# Mutating a minibinder against a Planctomycetota endonuclease

The target is an endonuclease from Planctomycetota, possibly a single domain of it.

Target: MYYVYILQSLKTGKLYIGHTDNLARRLQEHNTGRGGKYTRQNSPWKLVYSEHRSDRSSAARREQYLKSTRGSQEKKKLAGVFV

Starting binder: MKITKEEFKNVTTAEDVKNAIEEFAKLLPNAKVEVEVKDGGYVDITLEVNGKELNNEVSIDDKGGLSYDGQDNSIILSVTREDDKTLKIILVEQ

All structures here, and all gains, losses or ties in binding, are computed rather than measured.

## S67Q

Binder S67 hydrogen-bonds to the target's T20 and R25 and rests against T20 and R26. What does S67Q do to affinity, compared with the parent, the best design so far?

It is predicted to lower it sharply. The variant has no reliable docked structure, and glutamine may be too long for serine's niche.

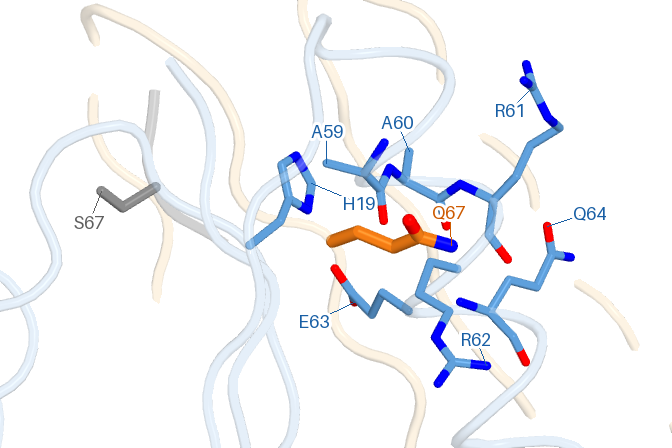
S67Q laid onto the parent's pose near target H19, A60 and E63, with the old side chain gray, the new one orange and target residues blue. Dashes in these pictures mark polar contacts in a single prediction; only those that persist from model to model count as bonds in the text.

## K38L+D69E+T80V

Binder K38 lies near the target's like-charged R40. Binder D69 hydrogen-bonds to target Y5 and H30 and forms a salt bridge with R26, while binder T80 hydrogen-bonds to target H19. What's the likely effect of K38L+D69E+T80V?

Likely a large loss in binding, with no trustworthy pose. Valine cannot make threonine's side-chain hydrogen bond, and glutamate may overreach, but this variant cannot separate the causes.

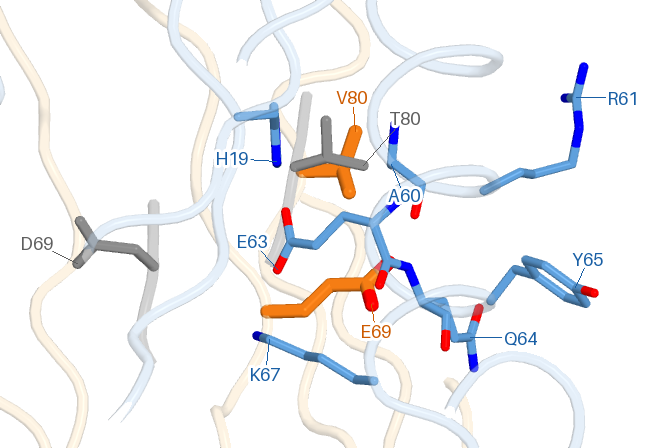
D69E and T80V laid onto the parent's pose near target H19, A60 and E63.

## S67F

Is there any binding benefit from S67F, which puts a ring where the binder's serine meets target T20, R25 and R26?

None. It is a predicted liability, and the binder's placement becomes uncertain. Phenylalanine is bulky and has no hydroxyl, so it probably suits this polar spot poorly.

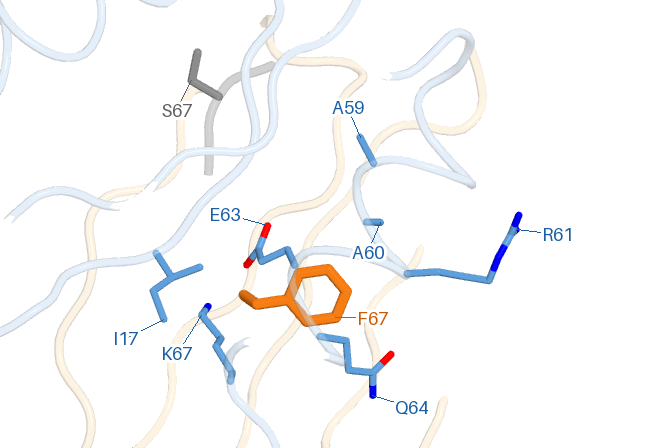
S67F laid onto the parent's pose near target I17, A60 and E63.

## G40N

Binder G40 sits in a loop with no lasting target contact. What does G40N do to affinity?

It leaves predicted affinity about unchanged, and the parent stays. N40 hydrogen-bonds to the backbone of target R34, and binder Y42 gains contact with target E29 and a hydrogen bond to H30. Such bonds may do little more than replace bonds to water.

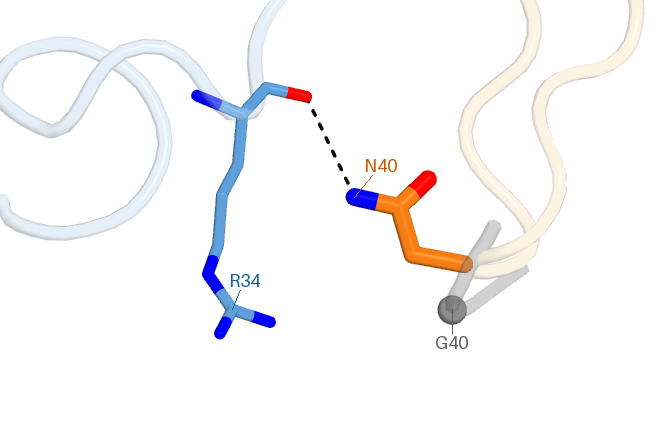
G40N beside target R34.

## S67V+I76E

Binder S67 bonds to target T20 and R25, and binder I76 leans on target K67 and S68. What's the likely effect of S67V+I76E?

Likely a steep loss in binding, with no dependable complex. Like the other replacements at 67, valine is larger than serine and lacks its hydroxyl, though the new charge at 76 could also be responsible.

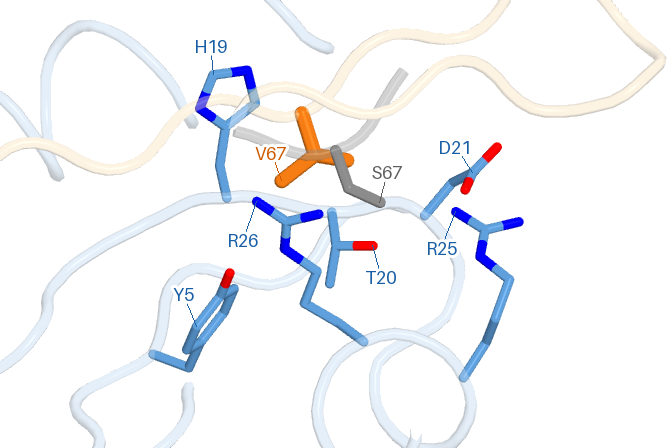
S67V laid onto the parent's pose among target T20, R25 and R26.

## E57R

Binder E57 hydrogen-bonds to target Y16, touches T39 and bonds through its backbone to R26. Any binding benefit from E57R?

None, and the predicted harm is large. No convincing pose emerges. The long, positive arginine is probably unwelcome so near the target's own R26.

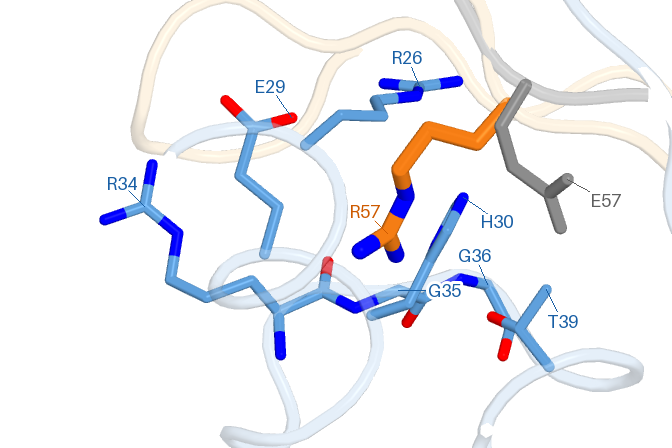
E57R laid onto the parent's pose near target R26, H30 and T39.

## G70D

Binder G70 pairs backbone to backbone with target I17. What does G70D do to affinity?

Predicted affinity falls steeply, and the binder finds no settled position. Glycine may be what lets the two strands approach so closely, leaving no room for a charged side chain.

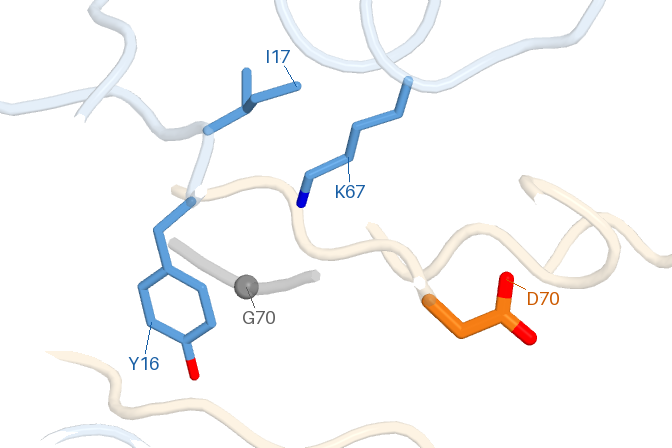
G70D laid onto the parent's pose near target Y16, I17 and K67.

## V58T+S59T+S78N

Binder V58 only grazes target R26, and binder S78 only grazes target A60. Binder S59 hydrogen-bonds to target R26 and E29. What's the likely effect of V58T+S59T+S78N?

Likely a large loss in binding. With no credible pose to inspect, the cause is open, though an extra methyl at 59 could disturb the serine's bonds.

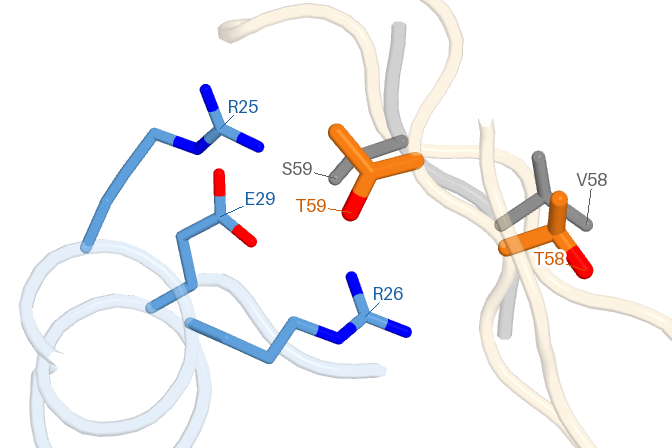
V58T and S59T laid onto the parent's pose near target R25, R26 and E29.

## S78V

Binder S78 makes little of its place beside target A60. Any binding benefit from S78V?

Yes, a predicted benefit, and this variant becomes the parent. V78 nestles against E63 and Q64 on a target helix. Valine suits a strand and probably covers the carbon portions of those side chains better than serine.

Elsewhere, binder Y42 trades its hydrogen bond to the target's G36 backbone for one to H30, and binder D44 and N55 lose bonds to target K37 and Y16.

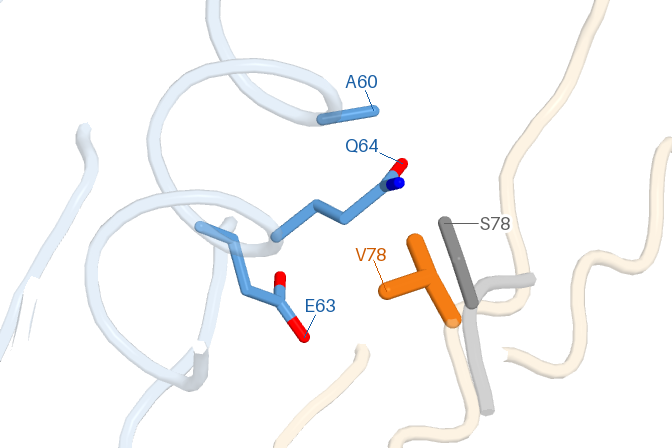
S78V beside target A60, E63 and Q64.

## N55H+E57D

Binder N55 rests on target Y38. Binder E57 now touches target H30 and G35 and hydrogen-bonds to R26, G36 and T39. What does N55H+E57D do to affinity?

It is predicted to raise it, so both mutations carry forward. H55 stays against Y38, while D57 retains R26, H30 and T39 but lets go of G35 and G36. Histidine may sit better against the tyrosine ring, or the shorter acid may fit more neatly. The contacts alone do not explain the gain.

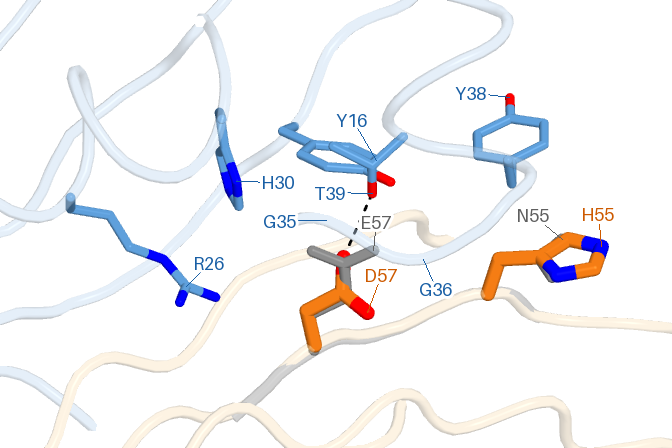
N55H and E57D near target Y16, R26, Y38 and T39.

## Y42W+D44H

Binder Y42 lies along target E29, H30, R34 and G35 and hydrogen-bonds to H30. Binder D44 touches target G36. What's the likely effect of Y42W+D44H?

Likely a loss in binding. W42 covers the same residues but bonds to the R34 backbone instead of H30, and H44 still touches G36. Losing the tyrosine hydroxyl could matter, as could removing an acid near target K37.

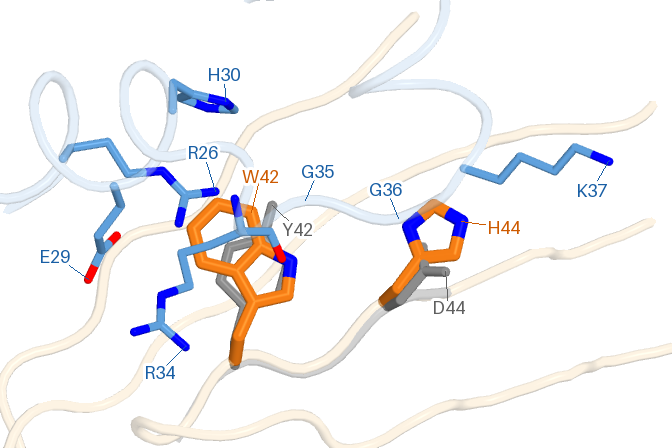
Y42W and D44H near target H30, R34, G35 and G36.

## G65D

Binder G65 just brushes target D21 and R56. Any binding benefit from G65D?

None. It is predicted to weaken binding. D65 presses against target D21, and the negative charges probably repel. Binder L66 also loses contact with target H19.

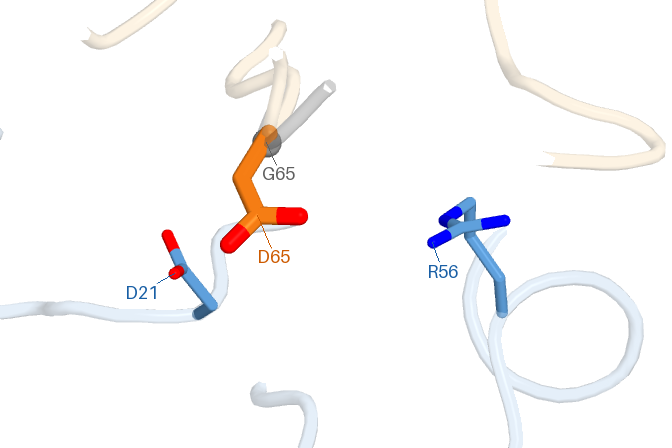
G65D near target D21 and R56.

## D69E

Binder D69 sits among target Y5, Y16 and H30, hydrogen-bonding to Y5 and H30 and pairing its charge with R26. What does D69E alone do to affinity?

It lowers predicted affinity greatly, although E69 keeps all those interactions. Binder Y42, however, loses its hold on target H30. The extra methylene may crowd a snug site and displace neighbors, which could also account for the earlier result with K38L+D69E+T80V.

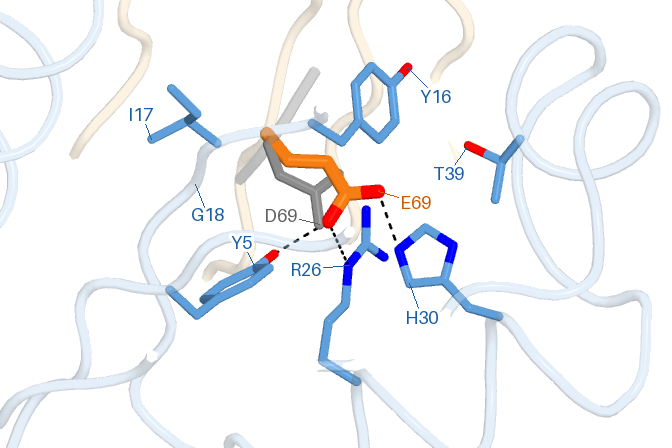
D69E among target Y5, Y16, R26 and H30.

## Y42F+Q71E+I76E

Binder Y42 hydrogen-bonds to target H30, binder Q71 does the same with target Y38, and binder I76 lies against target K67 and S68. What's the likely effect of Y42F+Q71E+I76E?

Likely a major loss in binding. F42 no longer reaches H30 or G35, while both glutamates keep their predecessors' contacts. The missing hydroxyl is one suspect and partly buried new charge is another.

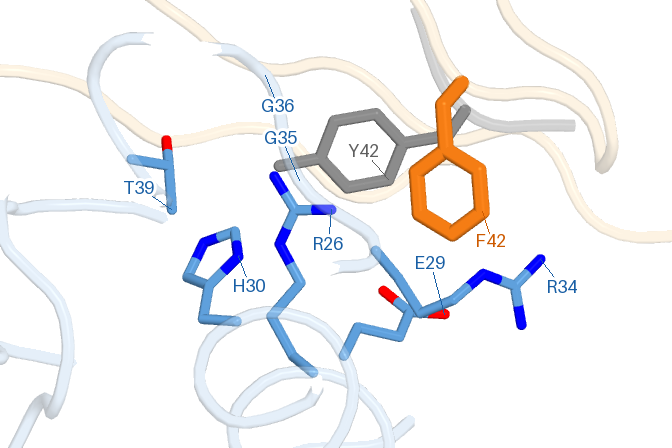
Y42F near target E29, H30, R34 and G35.

## Q71W

Binder Q71, in a loop, touches and hydrogen-bonds to target Y38. Any binding benefit from Q71W?

None. It is a serious predicted liability. W71 spreads across target K14, Y16 and Y38 but gives up the hydrogen bond, and binder Y42 and L66 lose packing against target H30 and H19. The large ring probably shifts the fit more than its extra surface repays.

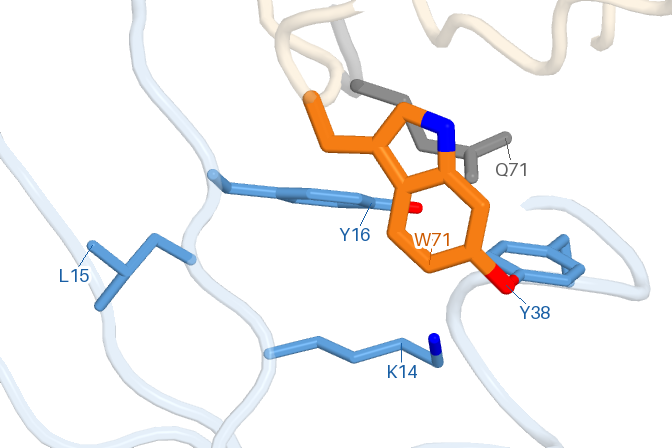
Q71W near target K14, Y16 and Y38.

## G65N+Y68H+R81M

Binder G65 skims target D21 and R56. Binder Y68 pairs its backbone with target H19 and touches H19 and E63, while binder R81 lies against target R56. What does G65N+Y68H+R81M do to affinity?

It raises predicted affinity, and all three mutations are kept. N65 meets D21 without aspartate's charge. H68 keeps the H19 pairing and adds a hydrogen bond to E63. M81 stays against R56, bonds to it through its own backbone and removes a positive charge beside it. Any of these could help, but none is tested alone.

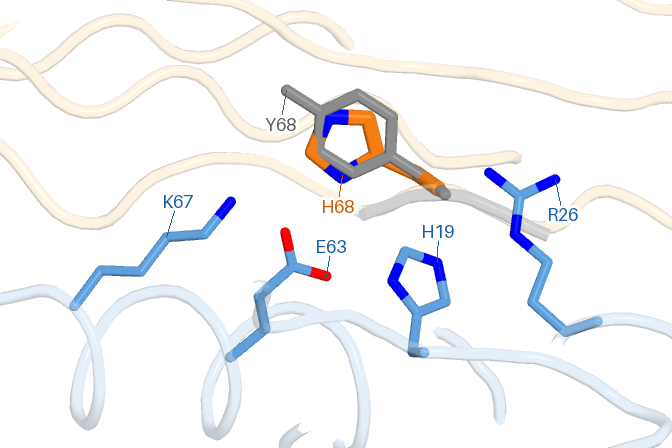
Y68H near target H19 and E63.

## The final design

The best design carries N55H+E57D+G65N+Y68H+S78V+R81M and is predicted to bind far better than the start.

Final binder: MKITKEEFKNVTTAEDVKNAIEEFAKLLPNAKVEVEVKDGGYVDITLEVNGKELHNDVSIDDKGNLSHDGQDNSIILVVTMEDDKTLKIILVEQ

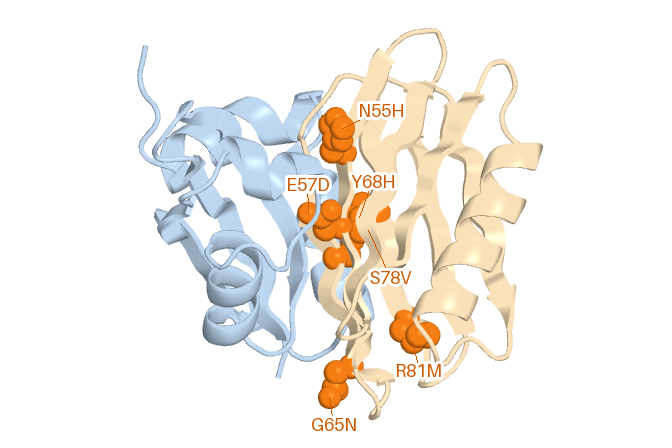
The whole final complex, with the target pale blue, the binder pale orange and side chains that differ from the start as orange spheres.

## What does this target want from a binder?

The predictions favor a binder strand whose backbone, at 68 and 70, pairs with the target's H19 and I17. Its side chains should fit closely: serine at 67 by target T20 and R25, aspartate at 69 among target Y5, R26 and H30, and glycine at 70. Every larger replacement tried at those three positions is predicted to weaken binding.

Around that core, they favor an acid at binder 57 near target R26, tyrosine at 42 for target H30, glutamine at 71 for target Y38, and valine at 78 against the target helix bearing E63 and Q64. Histidines at 55 and 68, aspartate over glutamate at 57, asparagine at 65 and methionine at 81 are supported only in combination. The same caution applies to keeping Y42, S59, I76 and T80.

The predictions argue against an acid facing target D21, arginine at binder 57 and tryptophan at 71. On this surface, a side chain's size and charge appear to matter more than how much it touches.